# Fitting a nanobody to a cyanobacterial single-strand-binding protein

The starting design was a 117-residue nanobody that sat across strands and neighbouring loops of a single-strand-binding protein from Cyanophyceae. Every structure and binding outcome here was computed, and nothing was measured.

Target sequence: MNLCILQAEIMQEPQLRYTPDNQLAVTDMLVQFPGLRPDDPQGRLKVVAWGGLAEQSVKQFKTGDQVLIEGRLGMVKVDLPGGSRTTRAELTAARIFPVQVGESVGGEAVPPAAPVATSAPSPTPVTDEPGADSTPF

Starting nanobody: QVQLAESGGGLVQPGGSLRLSCSASGGNFSEYALGWYRQAPGKQRELVASIIDYVGVYTNYADSVKGRFTISRDNVEKRVYLEMNNLKPEDTAVYYCNAYGGRRFYWGQGTQVTVSS

Folding the sequences together gives this model.
Amino acid sequence: MNLCILQAEIMQEPQLRYTPDNQLAVTDMLVQFPGLRPDDPQGRLKVVAWGGLAEQSVKQFKTGDQVLIEGRLGMVKVDLPGGSRTTRAELTAARIFPVQVGESVGGEAVPPAAPVATSAPSPTPVTDEPGADSTPF
Amino acid sequence: QVQLAESGGGLVQPGGSLRLSCSASGGNFSEYALGWYRQAPGKQRELVASIIDYVGVYTNYADSVKGRFTISRDNVEKRVYLEMNNLKPEDTAVYYCNAYGGRRFYWGQGTQVTVSS
């Protein structure tokens, strides 16, 4: 079994491209996640999505978004500066979910029936970046 | 926090070349995802090229510049470069250096590139 589930921050928004025969959408994004220990550097990983997921991802996700990624780890050869090659891990996504903050703020009134579970999607709380980070100046 | 300063813009004829440079001061240079964006009049800012990792393995380019532009980084001098070859009139824009880290975006003031005969 090759299954990886990762919560990460998008460091570069997805870029849509197509295979050379123009039949299959593909996108790449770079994500960042906490190191194993508090003082460790954060991990970085390339995430690849194909087809409809690729097309949805470029519409839905941007730099700074928190995501939950379900996929498979693979090892791929990549070119280094200077022309040599090395091997890097990549995550091929099967599903990508946004992690939303504040969607179910405490005290949300649900109908009295048993929909308590429907108010339970509480992603990792993440402080929203204000729009000031979108101003280049 | 990091401060970014671009240089190397100017006027060039079609088919010409320019090299943009961006110096970074403050902050931890190795922790930033670095890139170049551009904005032409009346258009939205678009990604031109990015170099996300310290080693420089993870680079991306807009389709319109692939094969013509090259992004690179100098970790000793704390600079990021954009080598622009075979410039076209549609490359005319203000070019911005960008860094992302610590959940914040940092931008330079921009440098004008004009490709005209």
């Amino acid at each position: 079994m090759n299954l990886c589930i990762l919560q990460a921050e998008i460091m570069q928004e997805p870029q849509l491209r197509y295979t050379p025969d123009n039949q299959l959408a593909v996108t790449d994004m770079l994500v960042q996640f906490p190191g194993l220990r508090p003082d460790d550097p954060q991990g970085r990983l390339k995430v690849v999505a194909w087809g409809g997921l690729a097309e949805q991802s470029v519409k839905q996700f941007k730099t700074g978004d928190q995501v939950l990624i379900e996929g498979r780890l693979g090892m791929v050869k990549v070119d280094l500066p200077g022309g040599s090659r090395t091997t890097r891990a990549e995550l091929t996504a099967a599903r990508i979910f946004p992690v939303q903050v504040g969607e179910s703020v405490g005290g949300e009134a649900v109908p009295p029936a048993a929909p308590v579970a429907t108010s339970a999607p509480s992603p990792t709380p993440v402080t929203d970046e204000p729009g000031a980070d979108s101003t280049p100046f | 926090q990091v401060q970014l300063a671009e240089s190397g813009g100017g006027l060039v004829q079609p088919g010409g070349s320019l090299r943009l440079s961006c110096s970074a001061s403050g902050g931890n240079f190795s922790e930033y995802a670095l890139g170049w964006y551009r904005q032409a009049p009346g258009k939205q800012r678009e990604l031109v090229a990015s170099i996300i990792d310290y080693v420089g393995v993870y680079t991306n380019y807009a389709d319109s510049v692939k094969g013509r532009f090259t992004i690179s980084r100098d970790n000793v001098e704390k600079r990021v470069y954009l080598e622009m070859n075979n410039l076209k009139p549609e490359d005319t824009a203000v070019y911005y250096c960008n860094a992302y880290g610590g959940r914040r975006f940092y931008w330079g003031q921009g440098t004008q590139v004009t490709v005209s005969s």

Residues are numbered sequentially along each chain, not by an antibody scheme.

In the binder's CDR2, S50 hydrogen-bonded to target Q12, I52 lay against target Q12 and L30, and Y58 covered target L30, K46 and R88. In CDR3, Y100 met target E9, M11 and T63, with R103 and F105 on the same patch. CDR1 reached target R44 through E31, and the framework added contacts through L47 and N60. This design was the first reference, the running best on which each trial was built and judged.

## Across the three binding loops

Trial 1 combined E31->Y, V57->Y and R103->Y, and gave a predicted loss. E31 had made a backbone hydrogen bond to target R44, V57 had rested on target V78 and R88, and R103 had formed a salt bridge with target E9. Tyrosine cannot supply that positive charge, but the variant had no reliable placement and no single edit could be blamed.

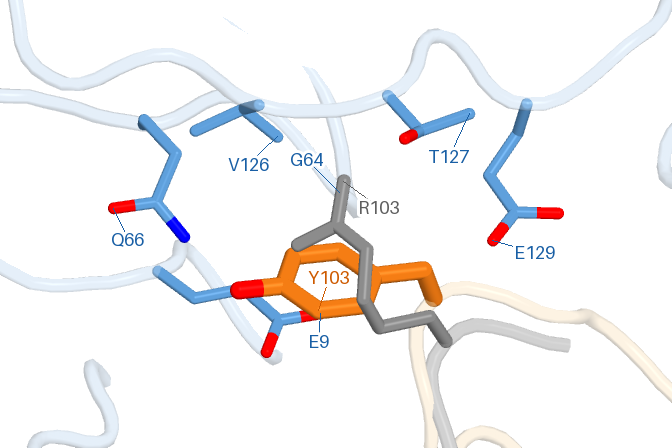
R103->Y is overlaid on the reference pose near target E9, G64 and Q66, with the old side chain gray, the new one orange and target residues blue. These views use one predicted model apiece and draw its polar contacts as dashes; a bond that most other predictions lack is treated as absent in the text.

Trial 2, with I52->S, R103->G and F105->K, underperformed in silico. The edits removed the salt-bridging arginine and two hydrophobic side chains, I52 on target L30 and F105 on target T63. Less nonpolar packing may have contributed, though the new contacts were uncertain.

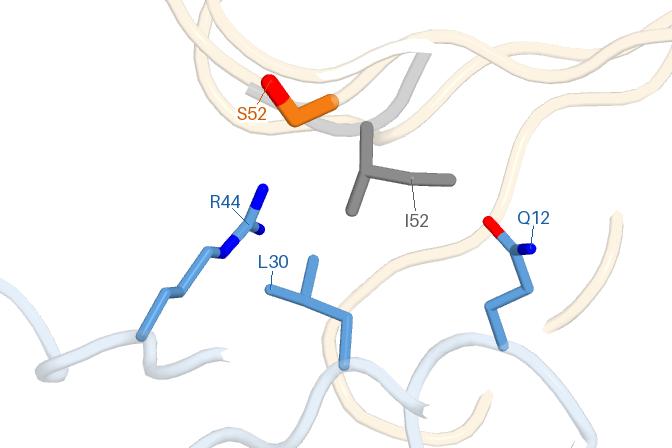
I52->S is overlaid on the reference pose beside target Q12, L30 and R44.

Trial 3 paired Y58->N with Y100->Q and produced a poorer predicted binder. Amides can still hydrogen-bond, but they lack the broad rings that had covered target L30 and M11, respectively. No clear binding mode emerged to separate the two effects.

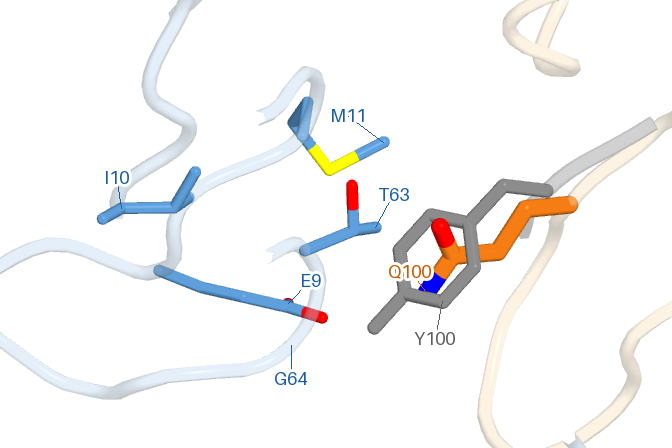
Y100->Q is overlaid on the reference pose near target E9, M11 and T63.

## CDR2 and the interface rim

In trial 4, G56->V brought a predicted gain. The glycine had no lasting target contact, and the valine only grazed target D79 and L80, but the nanobody shifted. D53 gained a backbone hydrogen bond to target R44, Y54 settled on target L30, and L47 moved from target Q15 to E13, while V57 left target V78 and R88. The benefit probably came from repositioning the loop more than from valine's own contacts. This variant became the reference.

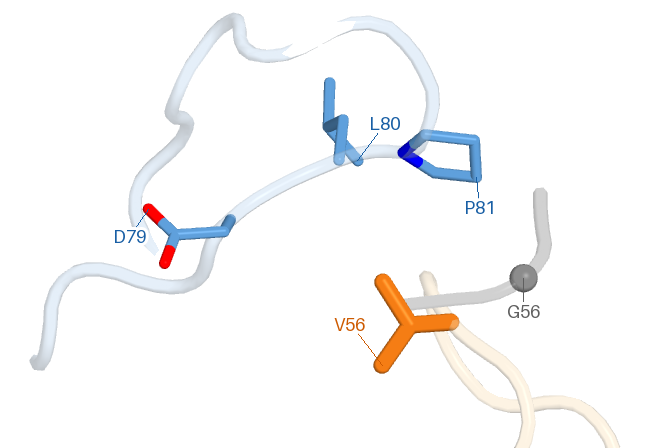
G56->V is shown beside target D79, L80 and P81.

Trial 5 made the edit Y58->V, and predicted affinity fell sharply. Y58 had lain across target L30 and K46, hydrogen-bonded to target R88 and made a backbone hydrogen bond to target Q12. The variant could not be placed with confidence, suggesting that this reference relied on the tyrosine's reach.

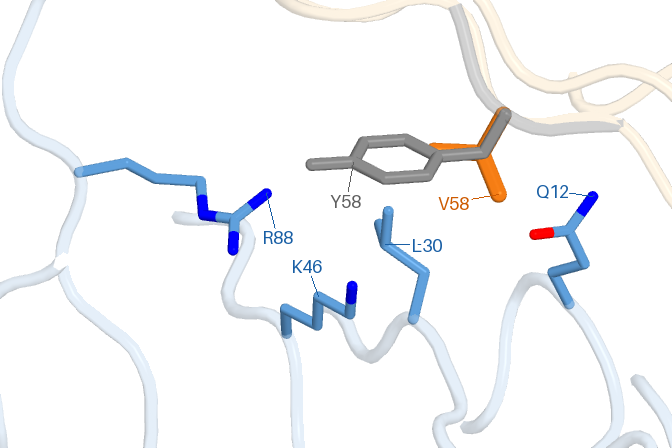
Y58->V is overlaid on the reference pose among target Q12, L30, K46 and R88.

The edit in trial 6, R104->L in CDR3, was predicted to be very harmful. It traded a charged side chain for a hydrophobic one and left the pose uncertain. R104 had no consistent target partner, so the contacts did not explain the result.

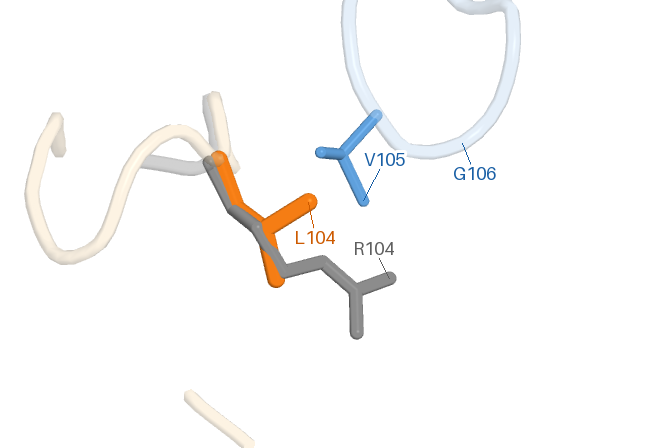
R104->L is overlaid on the reference pose near target V105 and G106.

Trial 7 introduced V55->Q, Y58->P and F105->Y, for a large predicted loss. V55 had leaned on target R88, and F105 on target T63. Proline lacks both an aromatic ring and a backbone NH, so it may have disrupted Y58's packing and its bond to target Q12. There was no dependable pose to confirm this.

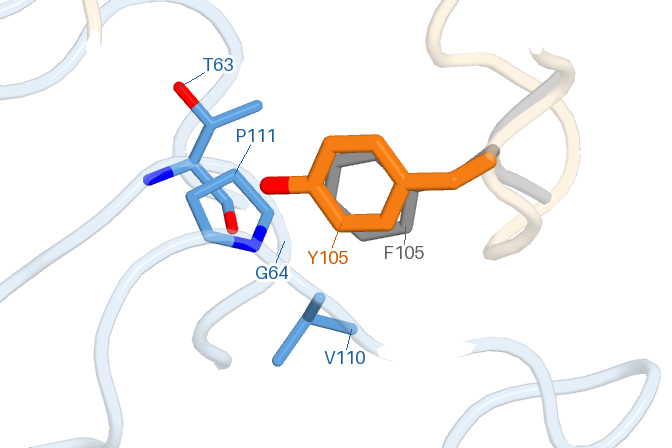
F105->Y is overlaid on the reference pose near target T63 and G64.

## The surface around target M11 and Q12

Trial 8 combined I51->K, Y54->D and Y100->F, and badly underperformed in silico. I51 had only brushed target Q12, but Y54 had nestled among target L30, R44, L45, K46 and R88 and hydrogen-bonded to the backbone of target A89. Aspartate would cover little of that surface, and phenylalanine lacks the hydroxyl that probably linked Y100 to target E9. Either could have mattered, but the new arrangement was unresolved.

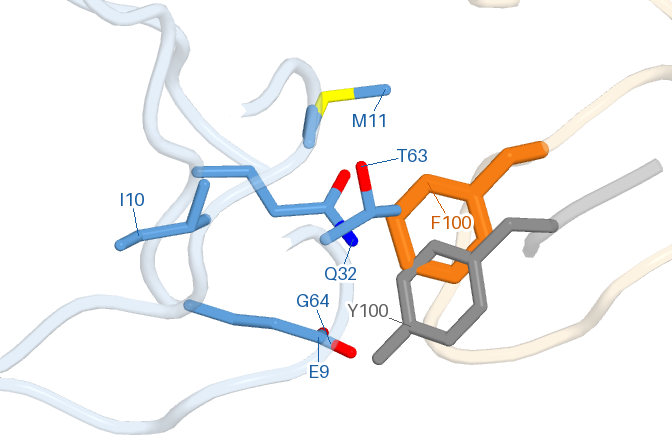
Y100->F is shown with target E9, M11, T63 and G64.

With A33->D in trial 9, the nanobody became a much poorer predicted binder. This CDR1 alanine had touched target M11, and the variant found no convincing fit. A carboxylate is costly to strip of water, which may have made it a poor neighbour for the nonpolar methionine.

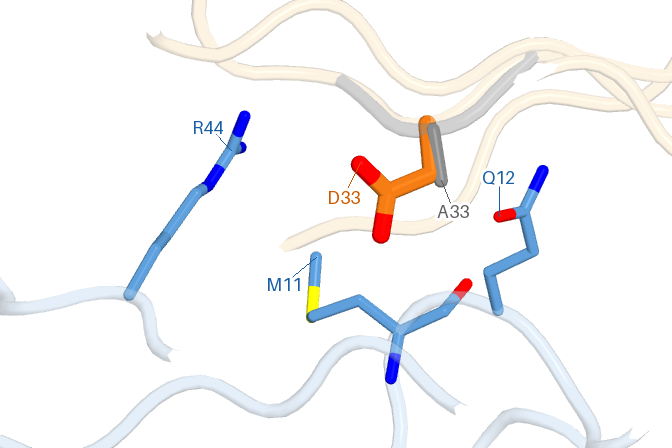
A33->D is overlaid on the reference pose beside target M11, Q12 and R44.

Trial 10 paired Y58->M with Y100->A, and predicted affinity dropped steeply. The edits removed the rings over target L30 and M11, along with hydroxyls able to bond to target R88 and E9. Both patches may have suffered, although the new contacts could not be established.

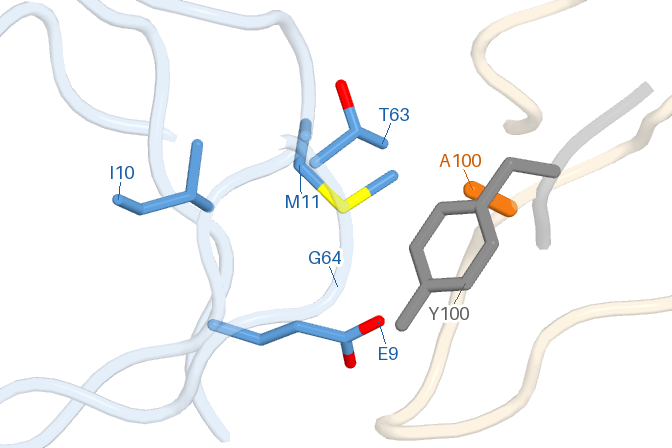
Y100->A is shown with target E9, M11, T63 and G64.

Trial 11 combined A33->L, S50->N and Y58->V, and outperformed the reference in silico. L33 kept alanine's contact with target M11 and extended to target Q12 and T63. N50 kept serine's hydrogen bond to target Q12 and added one to target E13. V58 gave up target L30, K46 and R88, but retained the backbone bond to target Q12 and packed against that residue. As the pose moved, V56 met target V78 and N60 hydrogen-bonded to target E13.

Y58->V alone had been a large predicted loss, so its effect depended on its companions. A closer fit around target M11 and Q12 plausibly made the tyrosine dispensable. All three edits entered the new reference.

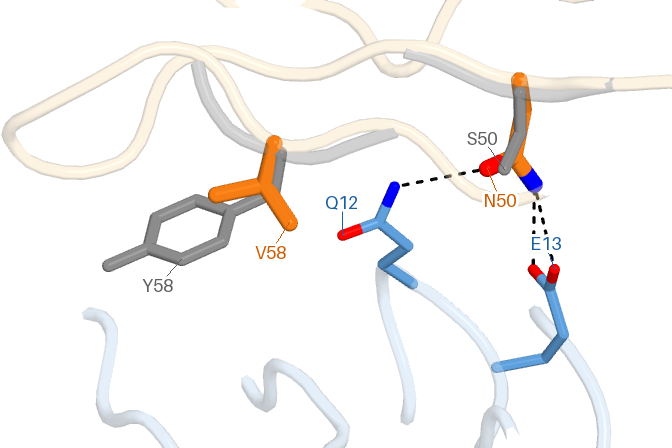
Y58->V and S50->N are shown near target Q12 and E13, with the old binder overlaid on the new pose.

Trial 12 made N50->K, I52->L and Y100->N, a set predicted to be strongly harmful. It replaced the amide bonded to target Q12 and E13, reshaped the side chain lying on target M11, Q12 and L30, and removed the ring beside target E9. Without a trustworthy pose, the cause stayed open.

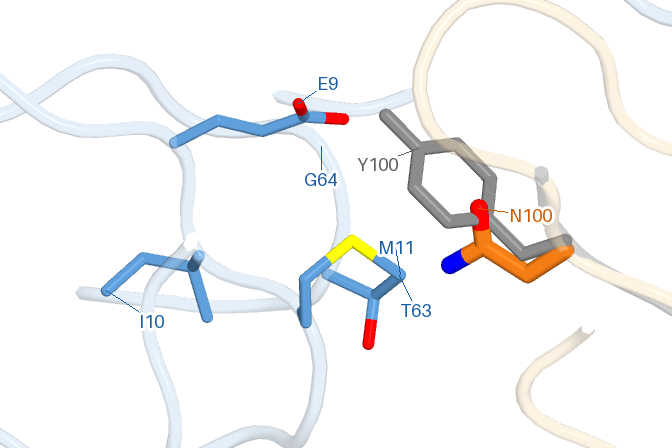
Y100->N is overlaid on the reference pose near target E9, M11 and T63.

In trial 13, L33->Y, V58->Q and Y106->L led to a large predicted loss. Tyrosine may have been too bulky for leucine's place among target M11, Q12 and T63, and glutamine may have fitted target Q12 less snugly than valine. Y106 had made no regular target contact, and the variant's placement was unclear.

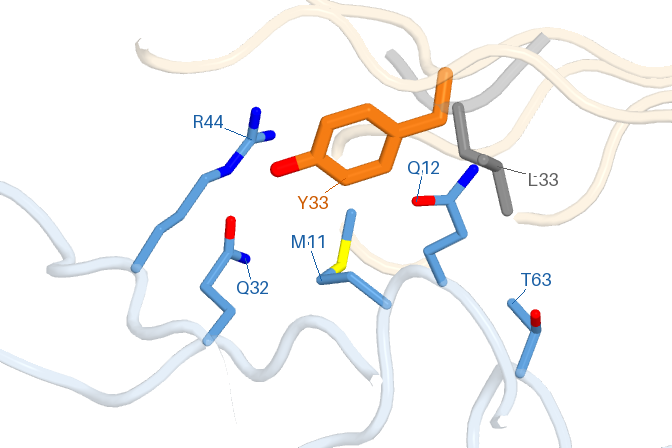
L33->Y is overlaid on the reference pose among target M11, Q12 and T63.

## The flanks of CDR3 and CDR2

After R104->N in trial 14, predicted affinity fell a long way. The pose shifted, yet neither residue held a stable target contact. As with leucine at this position, a positive charge was gone, but the contacts offered no explanation.

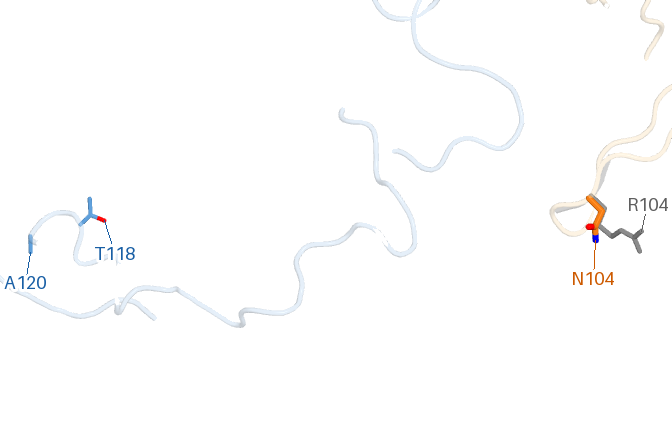
R104->N is shown with target T118 and A120.

Trial 15 paired N50->R with V56->I and yielded a far poorer predicted binder. N50 had bonded to target Q12 and E13, and V56 had rested on target V78. Arginine may have been too long for a site that accepted serine and asparagine, but the edits were not separated and the pose was doubtful.

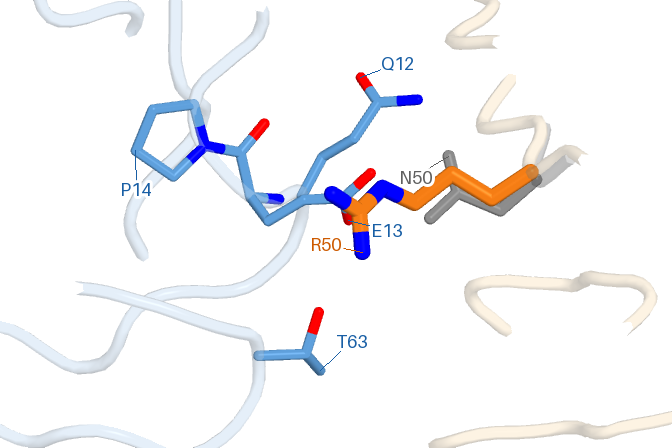
N50->R is overlaid on the reference pose near target Q12, E13 and P14.

Trial 16 paired V56->S with V57->P, and predicted affinity rose. S56 lost valine's contact with target V78, while position 57 had no persistent partner before or after. The pose shifted, N50 lost its bond to target E13, and Y54 left target K46 and R88. These losses did not explain the gain, though proline may have steadied a useful loop shape. Both edits were kept.

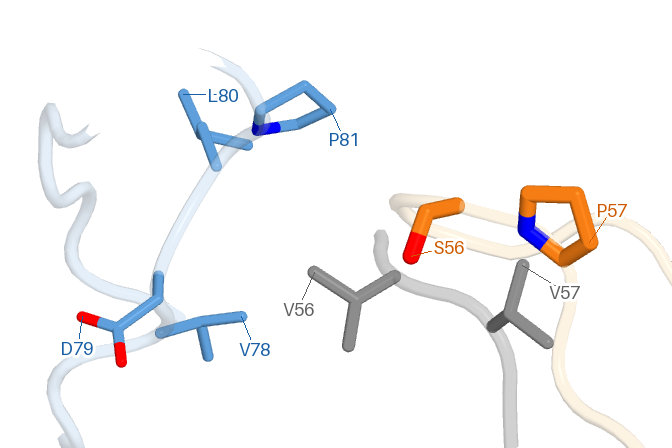
V56->S and V57->P are shown near target V78, D79, L80 and P81.

## The whole interface

The trial 16 design was the best overall, carrying A33->L, S50->N, G56->S, V57->P and Y58->V relative to the start. It was a far better predicted binder than the starting design, with a modelled interface of moderate confidence.

Final nanobody: QVQLAESGGGLVQPGGSLRLSCSASGGNFSEYLLGWYRQAPGKQRELVANIIDYVSPVTNYADSVKGRFTISRDNVEKRVYLEMNNLKPEDTAVYYCNAYGGRRFYWGQGTQVTVSS

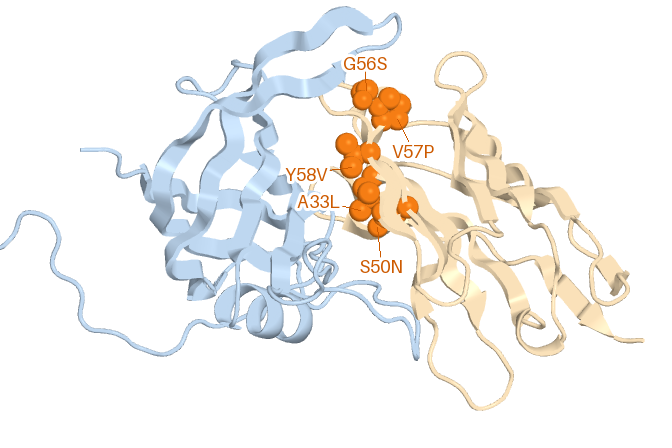
The final complex is shown with the target pale blue, the binder pale orange and side chains that differ from the start as orange spheres.

The predictions favored hydrophobic cover for target M11, L30 and T63, supplied by binder L33, I52, Y54, Y100 and F105, with V55 against target R88. Y100 also hydrogen-bonded to target E9, and every variant replacing it lost ground, although always alongside other edits.

Around target Q12, they favored a short polar side chain at binder position 50, and accepted valine at 58 when L33 and N50 came with it. Backbone hydrogen bonds tied binder V58 to target Q12, binder E31 and D53 to target R44, and binder Y61 to target Q15, while binder N60 bonded to the backbone of target E13. Serine and proline suited binder positions 56 and 57 as a pair, perhaps through loop shape.

In the binder, the predictions argued most directly against aspartate at 33, shrinking Y58 on its own, and replacing R104. Less directly, because other edits came along, they disfavored tyrosine at 33, long positive side chains at 50, and giving up I52, Y54 or Y100.